# Side-chain and backbone recognition of an NADP oxidoreductase by a minibinder

A protein surface in water is already solvated, and a binder must repay the cost of displacing that water by fitting nonpolar groups together and finding partners for the polar groups it buries. Here that problem was posed by an NADP oxidoreductase from Actinomycetes, and the binder was a 75-residue miniprotein with two helices and three strands.

The target sequence, possibly a single domain of the enzyme, was: MPVVAQYGDALAGKVIVDISNPFNSTFDGLAHREETSIAQEVAKAAPASASVVKAFNTVFRHVLEKGRPNVFLAGDNPQAKANVEGFIESLGLRPLDVGGLKMAHWLEGAGVVTVGLANHGVGNLDFALSITELPV

The starting binder was: MSIDDFELSDSTIEAIIRKLNEAKDNDDIVIVGPSPDKDGGGKKFVMELPGSKDKPVVIESDDPEEIAAALEKYR

Structure prediction before any mutation:
């Protein structure tokens, strides 16, 4: 059992970034049926001193590597979010904070929207969700 | 139509890990996401531990509650 004990201690005080999408088998929804998320379930299981941030789940690899996508993030700990925002900015990307960790459910939904767009004619996986800001 | 066409997170985890290894002040960040090894579903849940460069912890589920139960073994 030493491997199990090592992982428990290794997570103490860390910022856990969940990038996952629990898609259903047809990619038109989520596998879970409740208003939860992988990030919220990870937060329940993690040590109390660890913090969970949902981020990166709406971005294809090619877009992350070649583009400058917006990266949406959610989490309950302001310092953990600031750390993740700093990392996102170090990649040359724009972080967009959507609020508390409960918003991770809706970011997983945004992942479903992204796949829906790809299936309905938005080009070759070479796109990302963004915001349109009106001029001031 | 294959699952590779919709790998929104799988290939992204590899890119993010590569960038974390290049950055100086990211020892405190741990990535959780689908496993880079695709064995028929793309539903694996992986956790990369700091200083454990070669062997991610793999938790295989598409159910958030099963993932949480599996993670409790590591508390």
């Amino acid at each position: 059992m030493p491997v199990v004990a090592q992982y428990g201690d290794a997570l103490a005080g860390k910022v856990i970034v969940d990038i996952s999408n629990p898609f259903n088998s047809t990619f038109d929804g989520l596998a879970h049926r409740e208003e939860t998320s992988i990030a919220q379930e990870v937060a329940k299981a993690a040590p109390a001193s660890a913090s969970v941030v949902k981020a990166f789940n709406t971005v294809f690899r090619h877009v992350l590597e070649k583009g400058r996508p917006n990266v949406f993030l959610a989490g309950d700990n302001p310092q953990a979010k600031a750390n993740v925002e700093g990392f996102i900015e170090s990649l040359g990307l724009r972080p967009l904070d959507v609020g508390g960790l409960k918003m991770a459910h809706w970011l997983e939904g945004a992942g479903v929207v992204t796949v829906g767009l790809a299936n309905h004619g938005v080009g070759n996986l070479d796109f990302a969700l963004s915001i349109t800001e009106l001029p001031v | 139509m294959s699952i590779d066409d919709f790998e929104l997170s799988d290939s992204t985890i590899e890119a993010i890990i590569r960038k974390l290894n290049e950055a100086k002040d990211n020892d405190d960040i741990v990535i959780v996401g689908p496993s880079p090894d695709k064995d028929g579903g793309g539903k694996k849940f992986v956790m990369e531990l700091p200083g454990s460069k070669d062997k991610p912890v793999v938790i295989e589920s598409d159910d958030p509650e099963e993932i949480a139960a599996a993670l409790e073994k590591y508390r």

All structures and binding outcomes were predicted from models of the interface, and none was measured. Each step applied mutations to the reference, the best design up to that point, and was judged against it.

## The first strand and the helices

The starting binder could not be placed reliably on the target, so its residues had no assignable contacts. The first step combined E7Q in the first helix with I29K in the first strand. The predicted interaction suffered, and placement remained uncertain. A charge may have been a poor substitute for the nonpolar isoleucine.

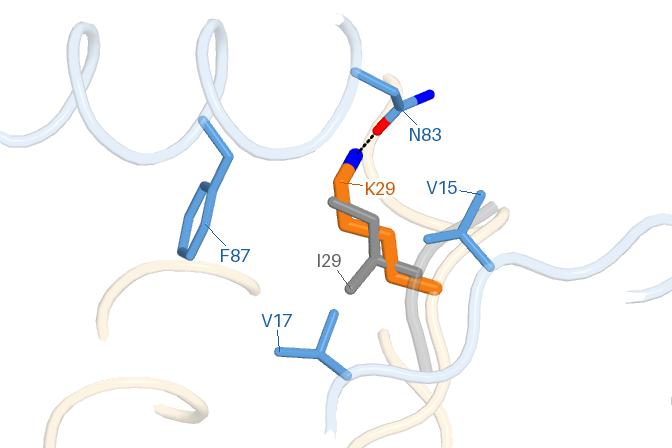
I29K, with the old side chain in gray, the new one in orange, and target Val15, Val17, Asn83 and Phe87 in blue. Dashes in these pictures mark polar contacts in a single prediction; the discussion ignores those that don't recur across predictions.

Grafting I29D and V32I, both in the first strand, onto the reference loosened its modelled grip, again without a defined pose. Charges of both signs at position 29 had now accompanied a decline, suggesting a preference for hydrocarbon, although neither was tested alone.

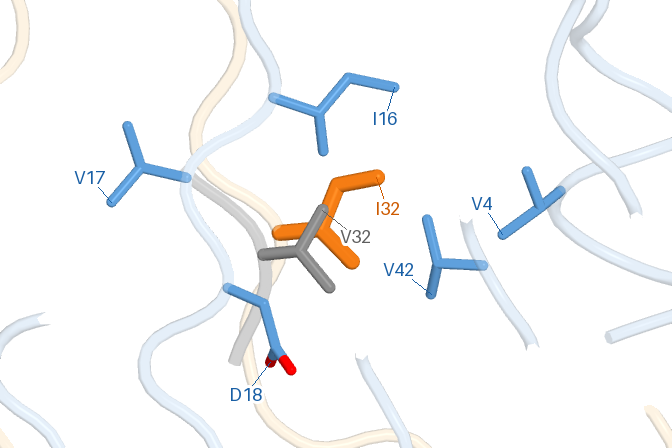
V32I beside target Ile16, Val17, Asp18 and Val42.

Together, D5Y and L8E in the first helix and F45Y in the second strand rendered the binder no more or less sticky in the prediction. This variant did adopt a pose. Its Tyr5 lay against target Phe27, Val115 and Leu125 and hydrogen-bonded to Asn119, while Glu8 met target Phe60 and Leu125, and Tyr45 met target Ile38. These contacts brought no evident advantage, and the mutations were dropped.

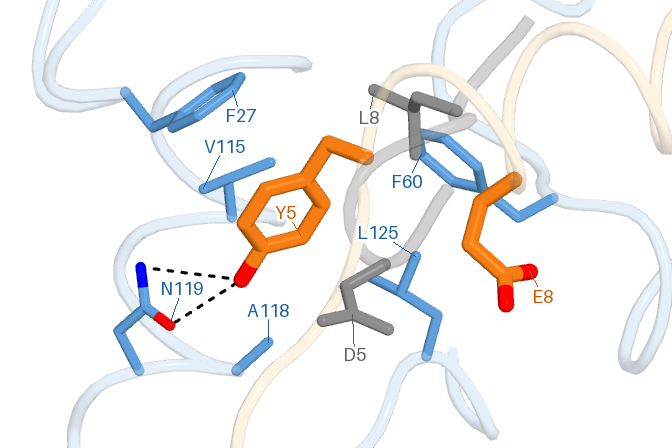
L8E and D5Y near target Phe27, Phe60, Asn119 and Leu125, with the old binder superposed on the new pose.

The next step introduced E7M and S11W in the first helix and K73V in the second. Computed binding was essentially unchanged. Exchanging these polar residues for hydrophobic ones was not enough to define a pose.

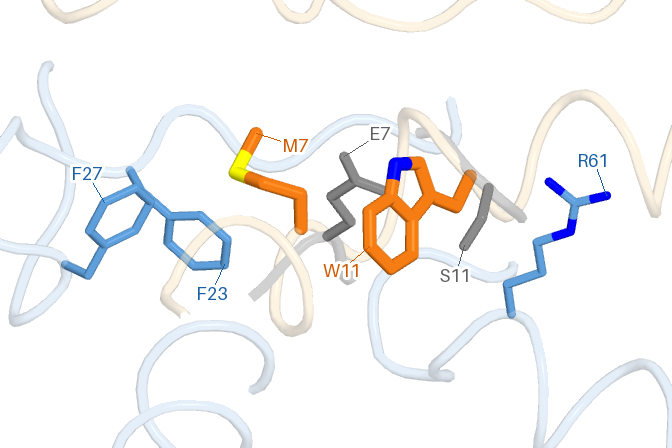
S11W and E7M with target Phe23, Phe27 and Arg61.

With Y74L and R75K at the binder's C-terminus, the predicted interaction was largely unaffected. No dependable pose emerged from which to interpret either mutation.

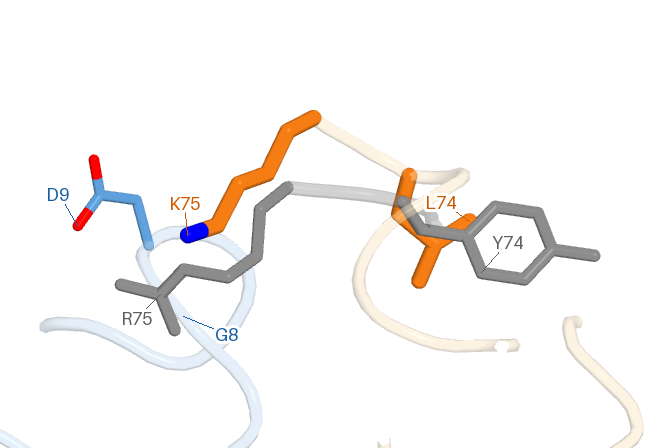
R75K and Y74L near target Gly8 and Asp9, with the old binder superposed on the new pose.

Adding A68T and L71Q to the second helix left the modelled grip much as it was. Neither polar side chain kept a consistent contact with the target, and the starting design remained the reference.

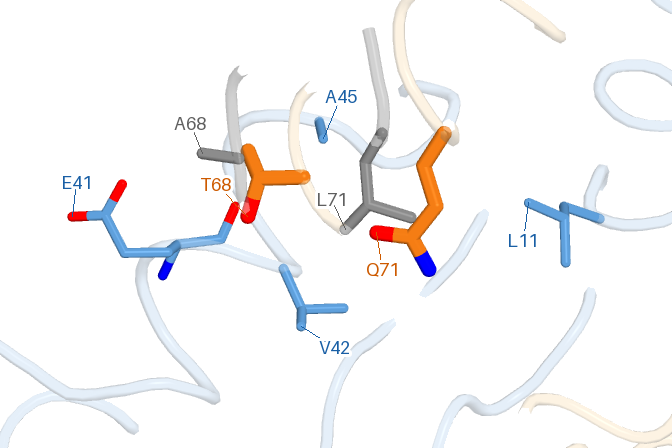
L71Q and A68T with target Leu11, Glu41, Val42 and Ala45.

S9Y and I16L in the first helix, with A68F in the second, rendered the binder stickier in the prediction, and this variant became the reference. In its well-defined pose, Tyr9 lay against target Asn21, Phe23 and Phe60, hydrogen-bonding to Asn21 and the backbone of Asn57. Binder Leu16 met target Ile19, Phe56 and Leu64, while Phe68 sat among target Pro22, His32, Ser37, Ile38 and Glu41. The two rings plausibly anchored both helices by reaching surfaces that serine and alanine could not, although the three contributions were not separated.

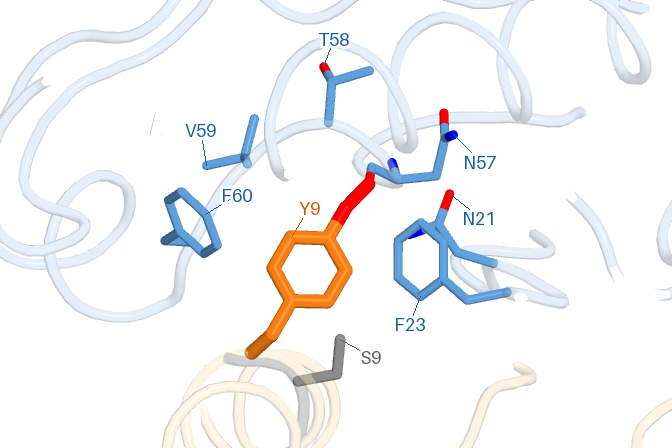
S9Y among target Asn21, Phe23, Asn57 and Phe60, with the old binder superposed on the new pose.

## The paired strands and their flanks

In the new reference, Gly33 in the first strand grazed target Ile19 and Ser20, and Leu49 in a loop rested on target Tyr7. These were changed by G33I and L49K. The outcome was a steep decline in predicted binding, with no reliable pose. A branched side chain may have crowded the place where glycine approached the target, or lysine may have suited the loop's surroundings poorly.

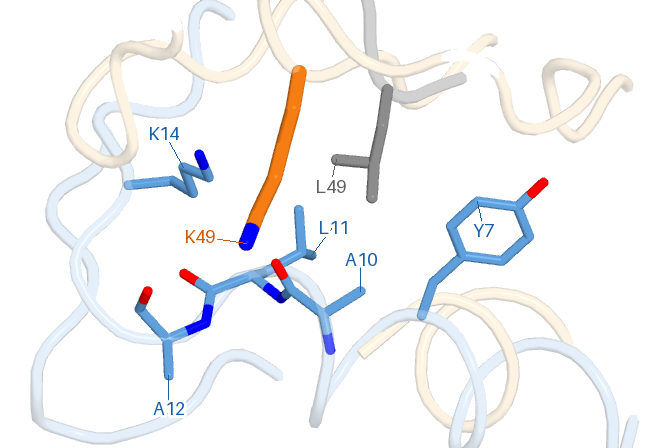
L49K near target Tyr7, Leu11 and Lys14, with the variant superposed on the earlier pose.

A23T altered a loop residue with no lasting target contact. The accompanying V32L altered a strand residue that touched target Ile16 and formed backbone hydrogen bonds with Val17 and Ile19. The computed interaction was about the same, and the reference stood. Leu32 kept those contacts and reached target Val42, while Thr23 brushed target Phe87, Ser90 and Leu91. The pose shifted, bringing binder Ile31 onto target Val17 but parting binder Pro64 and Phe68 from target Ala31 and Ser37, respectively. Gains and losses may have cancelled.

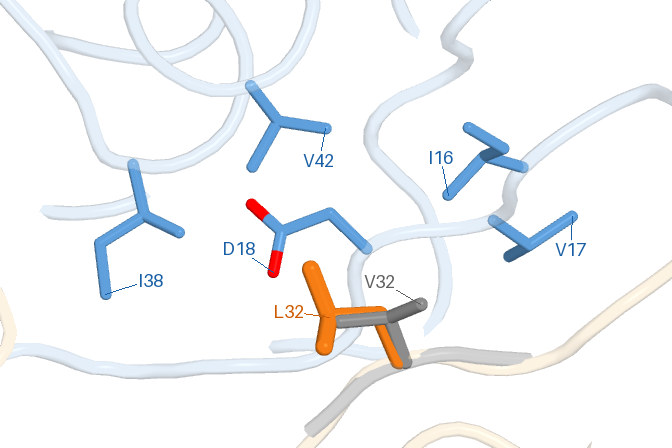
V32L beside target Ile16, Val17, Ile38 and Val42.

A15R, L71Y and E72H came next, all in the helices. Binder Ala15 had touched target Arg61, Leu71 had lain against target Glu41 and Val42, and Glu72 had sat near the like charge of that same glutamate. Grafting the three onto the reference loosened its predicted grip and left the pose undefined. Repulsion between Arg15 and target Arg61, or the bulk of Tyr71, could have outweighed any relief at position 72.

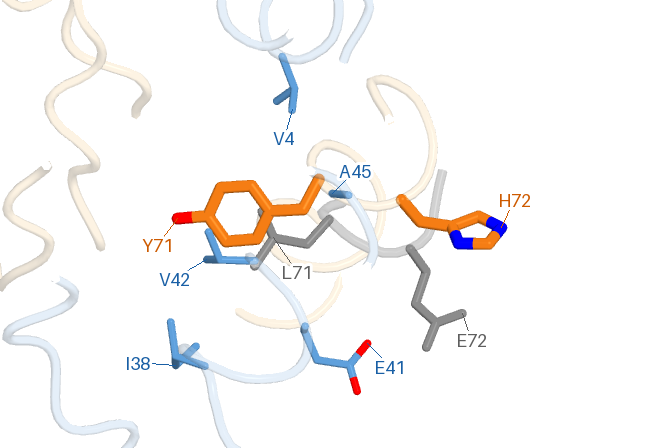
L71Y and E72H near target Glu41, Val42 and Ala45, with the variant superposed on the earlier pose.

I31Q and F45T replaced two strand residues: Ile31, which lightly touched target Val17 and Ile19, and Phe45, which covered target Ile38. In the model they rendered the binder far less sticky, and it could no longer be placed with confidence. Polar side chains were probably poor partners for this aliphatic surface.

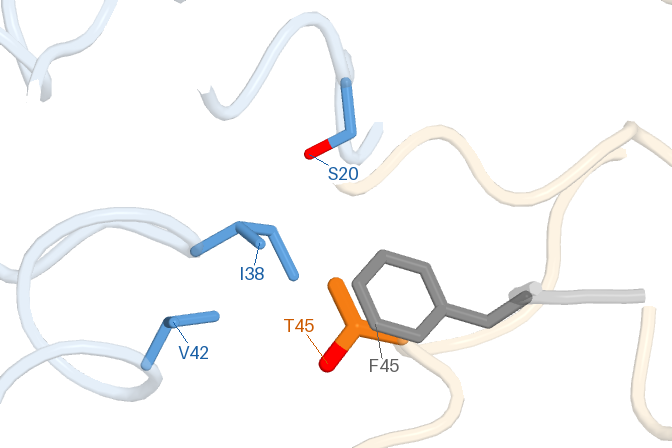
F45T near target Ser20, Ile38 and Val42, with the variant superposed on the earlier pose.

## The helical faces and neighbouring loops

L8A shortened a first-helix residue that touched target His62, and E72K reversed the second-helix charge near target Glu41. Predicted binding did not appreciably change, and neither was retained. Ala8 made a backbone hydrogen bond with target Arg61, and Lys72 made one with target Ala45 while resting against it, but no salt bridge to Glu41 appeared. Binder Tyr9 gained contacts with target Thr58 and Val59 and a hydrogen bond to Thr114. These were perhaps offset as binder Pro64 and Phe68 again lost target Ala31 and Ser37.

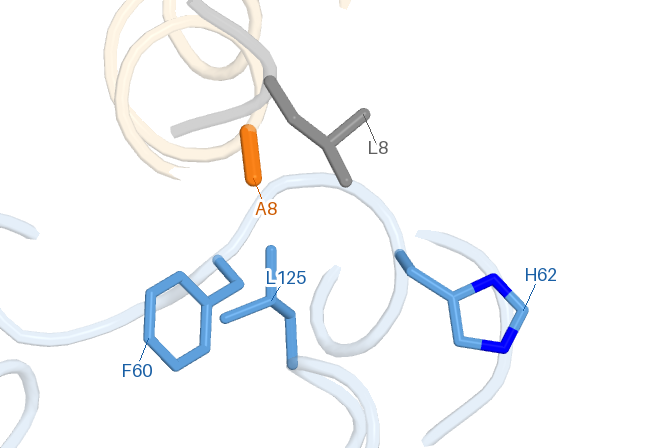
L8A with target Phe60, His62 and Leu125.

The following step combined L8F and K19A in the first helix with M47Q in the second strand. Binder Leu8 had touched target His62, Lys19 had lain along target Leu64 and Leu91, and Met47 had met target Leu11. The modelled interaction suffered, and the pose became uncertain. Removing lysine's methylene chain and making position 47 polar may both have cost nonpolar packing, though a poor fit of Phe8 was also possible.

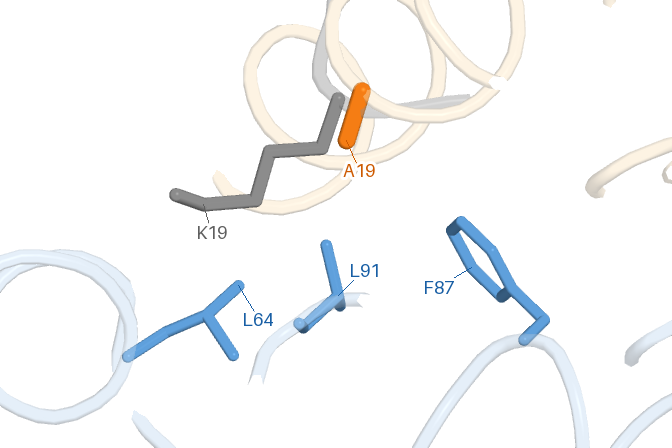
K19A with target Leu64, Phe87 and Leu91.

L49G and P56S changed two neighbours of target Tyr7: the loop leucine that rested on it and a third-strand proline that grazed it. Grafting them onto the reference greatly improved its predicted grip, and both were carried forward. Neither Gly49 nor Ser56 touched the target consistently, so their contacts did not explain the gain. Less bulk or greater backbone freedom may have let the rest of the binder settle, a benefit the earlier lysine at position 49 would not have offered.

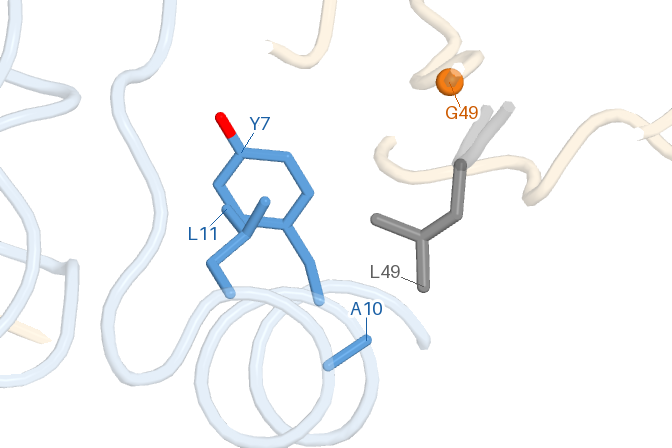
L49G beside target Tyr7, Ala10 and Leu11.

In this reference, Ala15 in the first helix touched target Arg61 and Glu65, while Val30 in the first strand met target Ile16 and paired with the backbone of Val15 and Val17. A15F and V30L rendered the binder stickier in the computation, and the variant became the reference. Phe15 kept alanine's partners and added target Leu64, while Leu30 preserved the backbone pairing and lay against target Lys14. Binder Ile13, Lys19 and Ala23 lost contact with target Ile19, Leu64 and Phe87, respectively. Unlike the earlier arginine, Phe15 could plausibly cover the aliphatic stem of target Arg61 without repulsion, although Leu30 may have contributed as well.

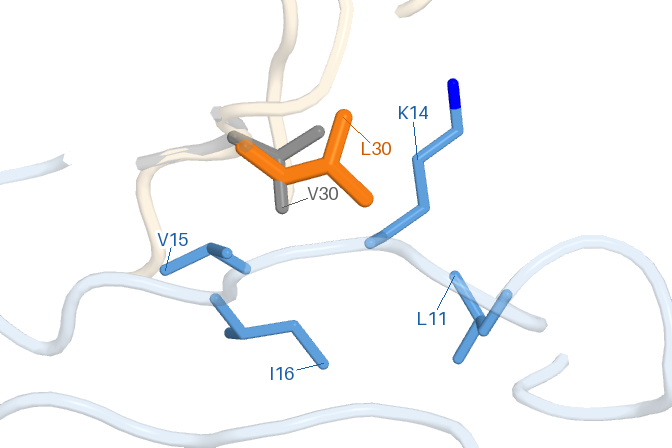
V30L beside target Leu11, Lys14, Val15 and Ile16.

I3F, D28I and V32L were then introduced. Ile3 in the first helix had grazed target Asn119, and the loop residue Asp28 had formed a salt bridge with target Lys14 and a backbone hydrogen bond with Val15. Binder Val32 had still touched target Ile16 and paired with Val17 and Ile19. The outcome was a large decline in predicted binding. In a shifted pose, Phe3 met target Phe27, Ile28 met target Val17 and Phe87, and Leu32 met target Ile19, but the salt bridge and those backbone bonds were gone. Binder Asp27 and Leu30 also lost target Lys14, although Asn26 gained a hydrogen bond to it. Because V32L had been tolerated earlier, removal of Asp28 was a plausible, unproven cause.

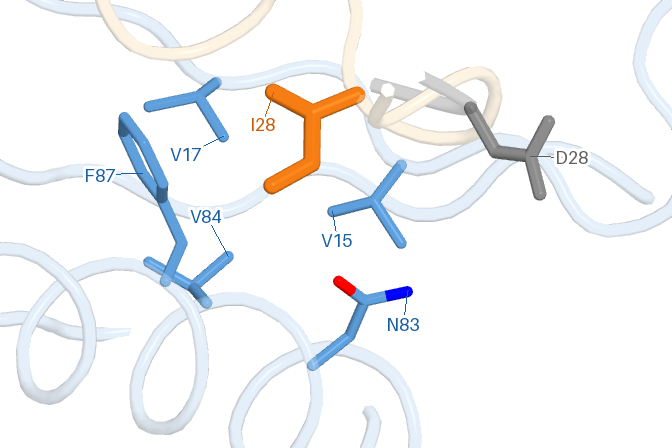
D28I near target Val15, Val17 and Phe87, with the old binder superposed on the new pose.

## The interface as a whole

The best design carried S9Y, A15F, I16L, V30L, L49G, P56S and A68F. It had a confidently modelled interface and was predicted to bind far better than the start.

Its sequence was: MSIDDFELYDSTIEFLIRKLNEAKDNDDILIVGPSPDKDGGGKKFVMEGPGSKDKSVVIESDDPEEIFAALEKYR

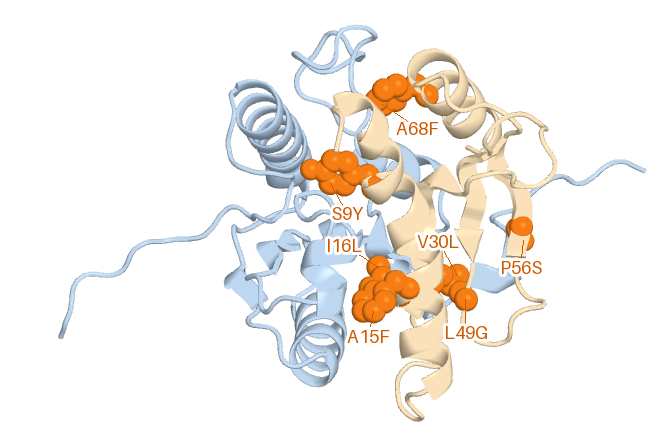
The final complex, with the target in pale blue, the binder in pale orange, and side chains that differ from the start as orange spheres.

The predictions favored a binder whose backbone at positions 28, 30 and 32 paired with target Val15, Val17 and Ile19, supported by nonpolar side chains at 29, 31, 45 and 47. On one flank, they favored aromatic rings at 9 and 15 and leucine at 16, facing target Phe23, Phe56, Phe60 and Leu64. On the other, they favored phenylalanine at 68 and leucine at 71 against the target helix bearing Ile38 and Val42, together with small residues at 49 and 56. Salt bridges joined binder Arg18, Asp28 and Arg75 to target Glu65, Lys14 and Glu41, respectively.

With the caution that mutations were always tested in groups, the predictions argued against charge at 29, arginine at 15, bulk at 33, polar residues at 31, 45 and 47, and trading the salt bridge and strand pairing of Asp28 for additional hydrophobic contact.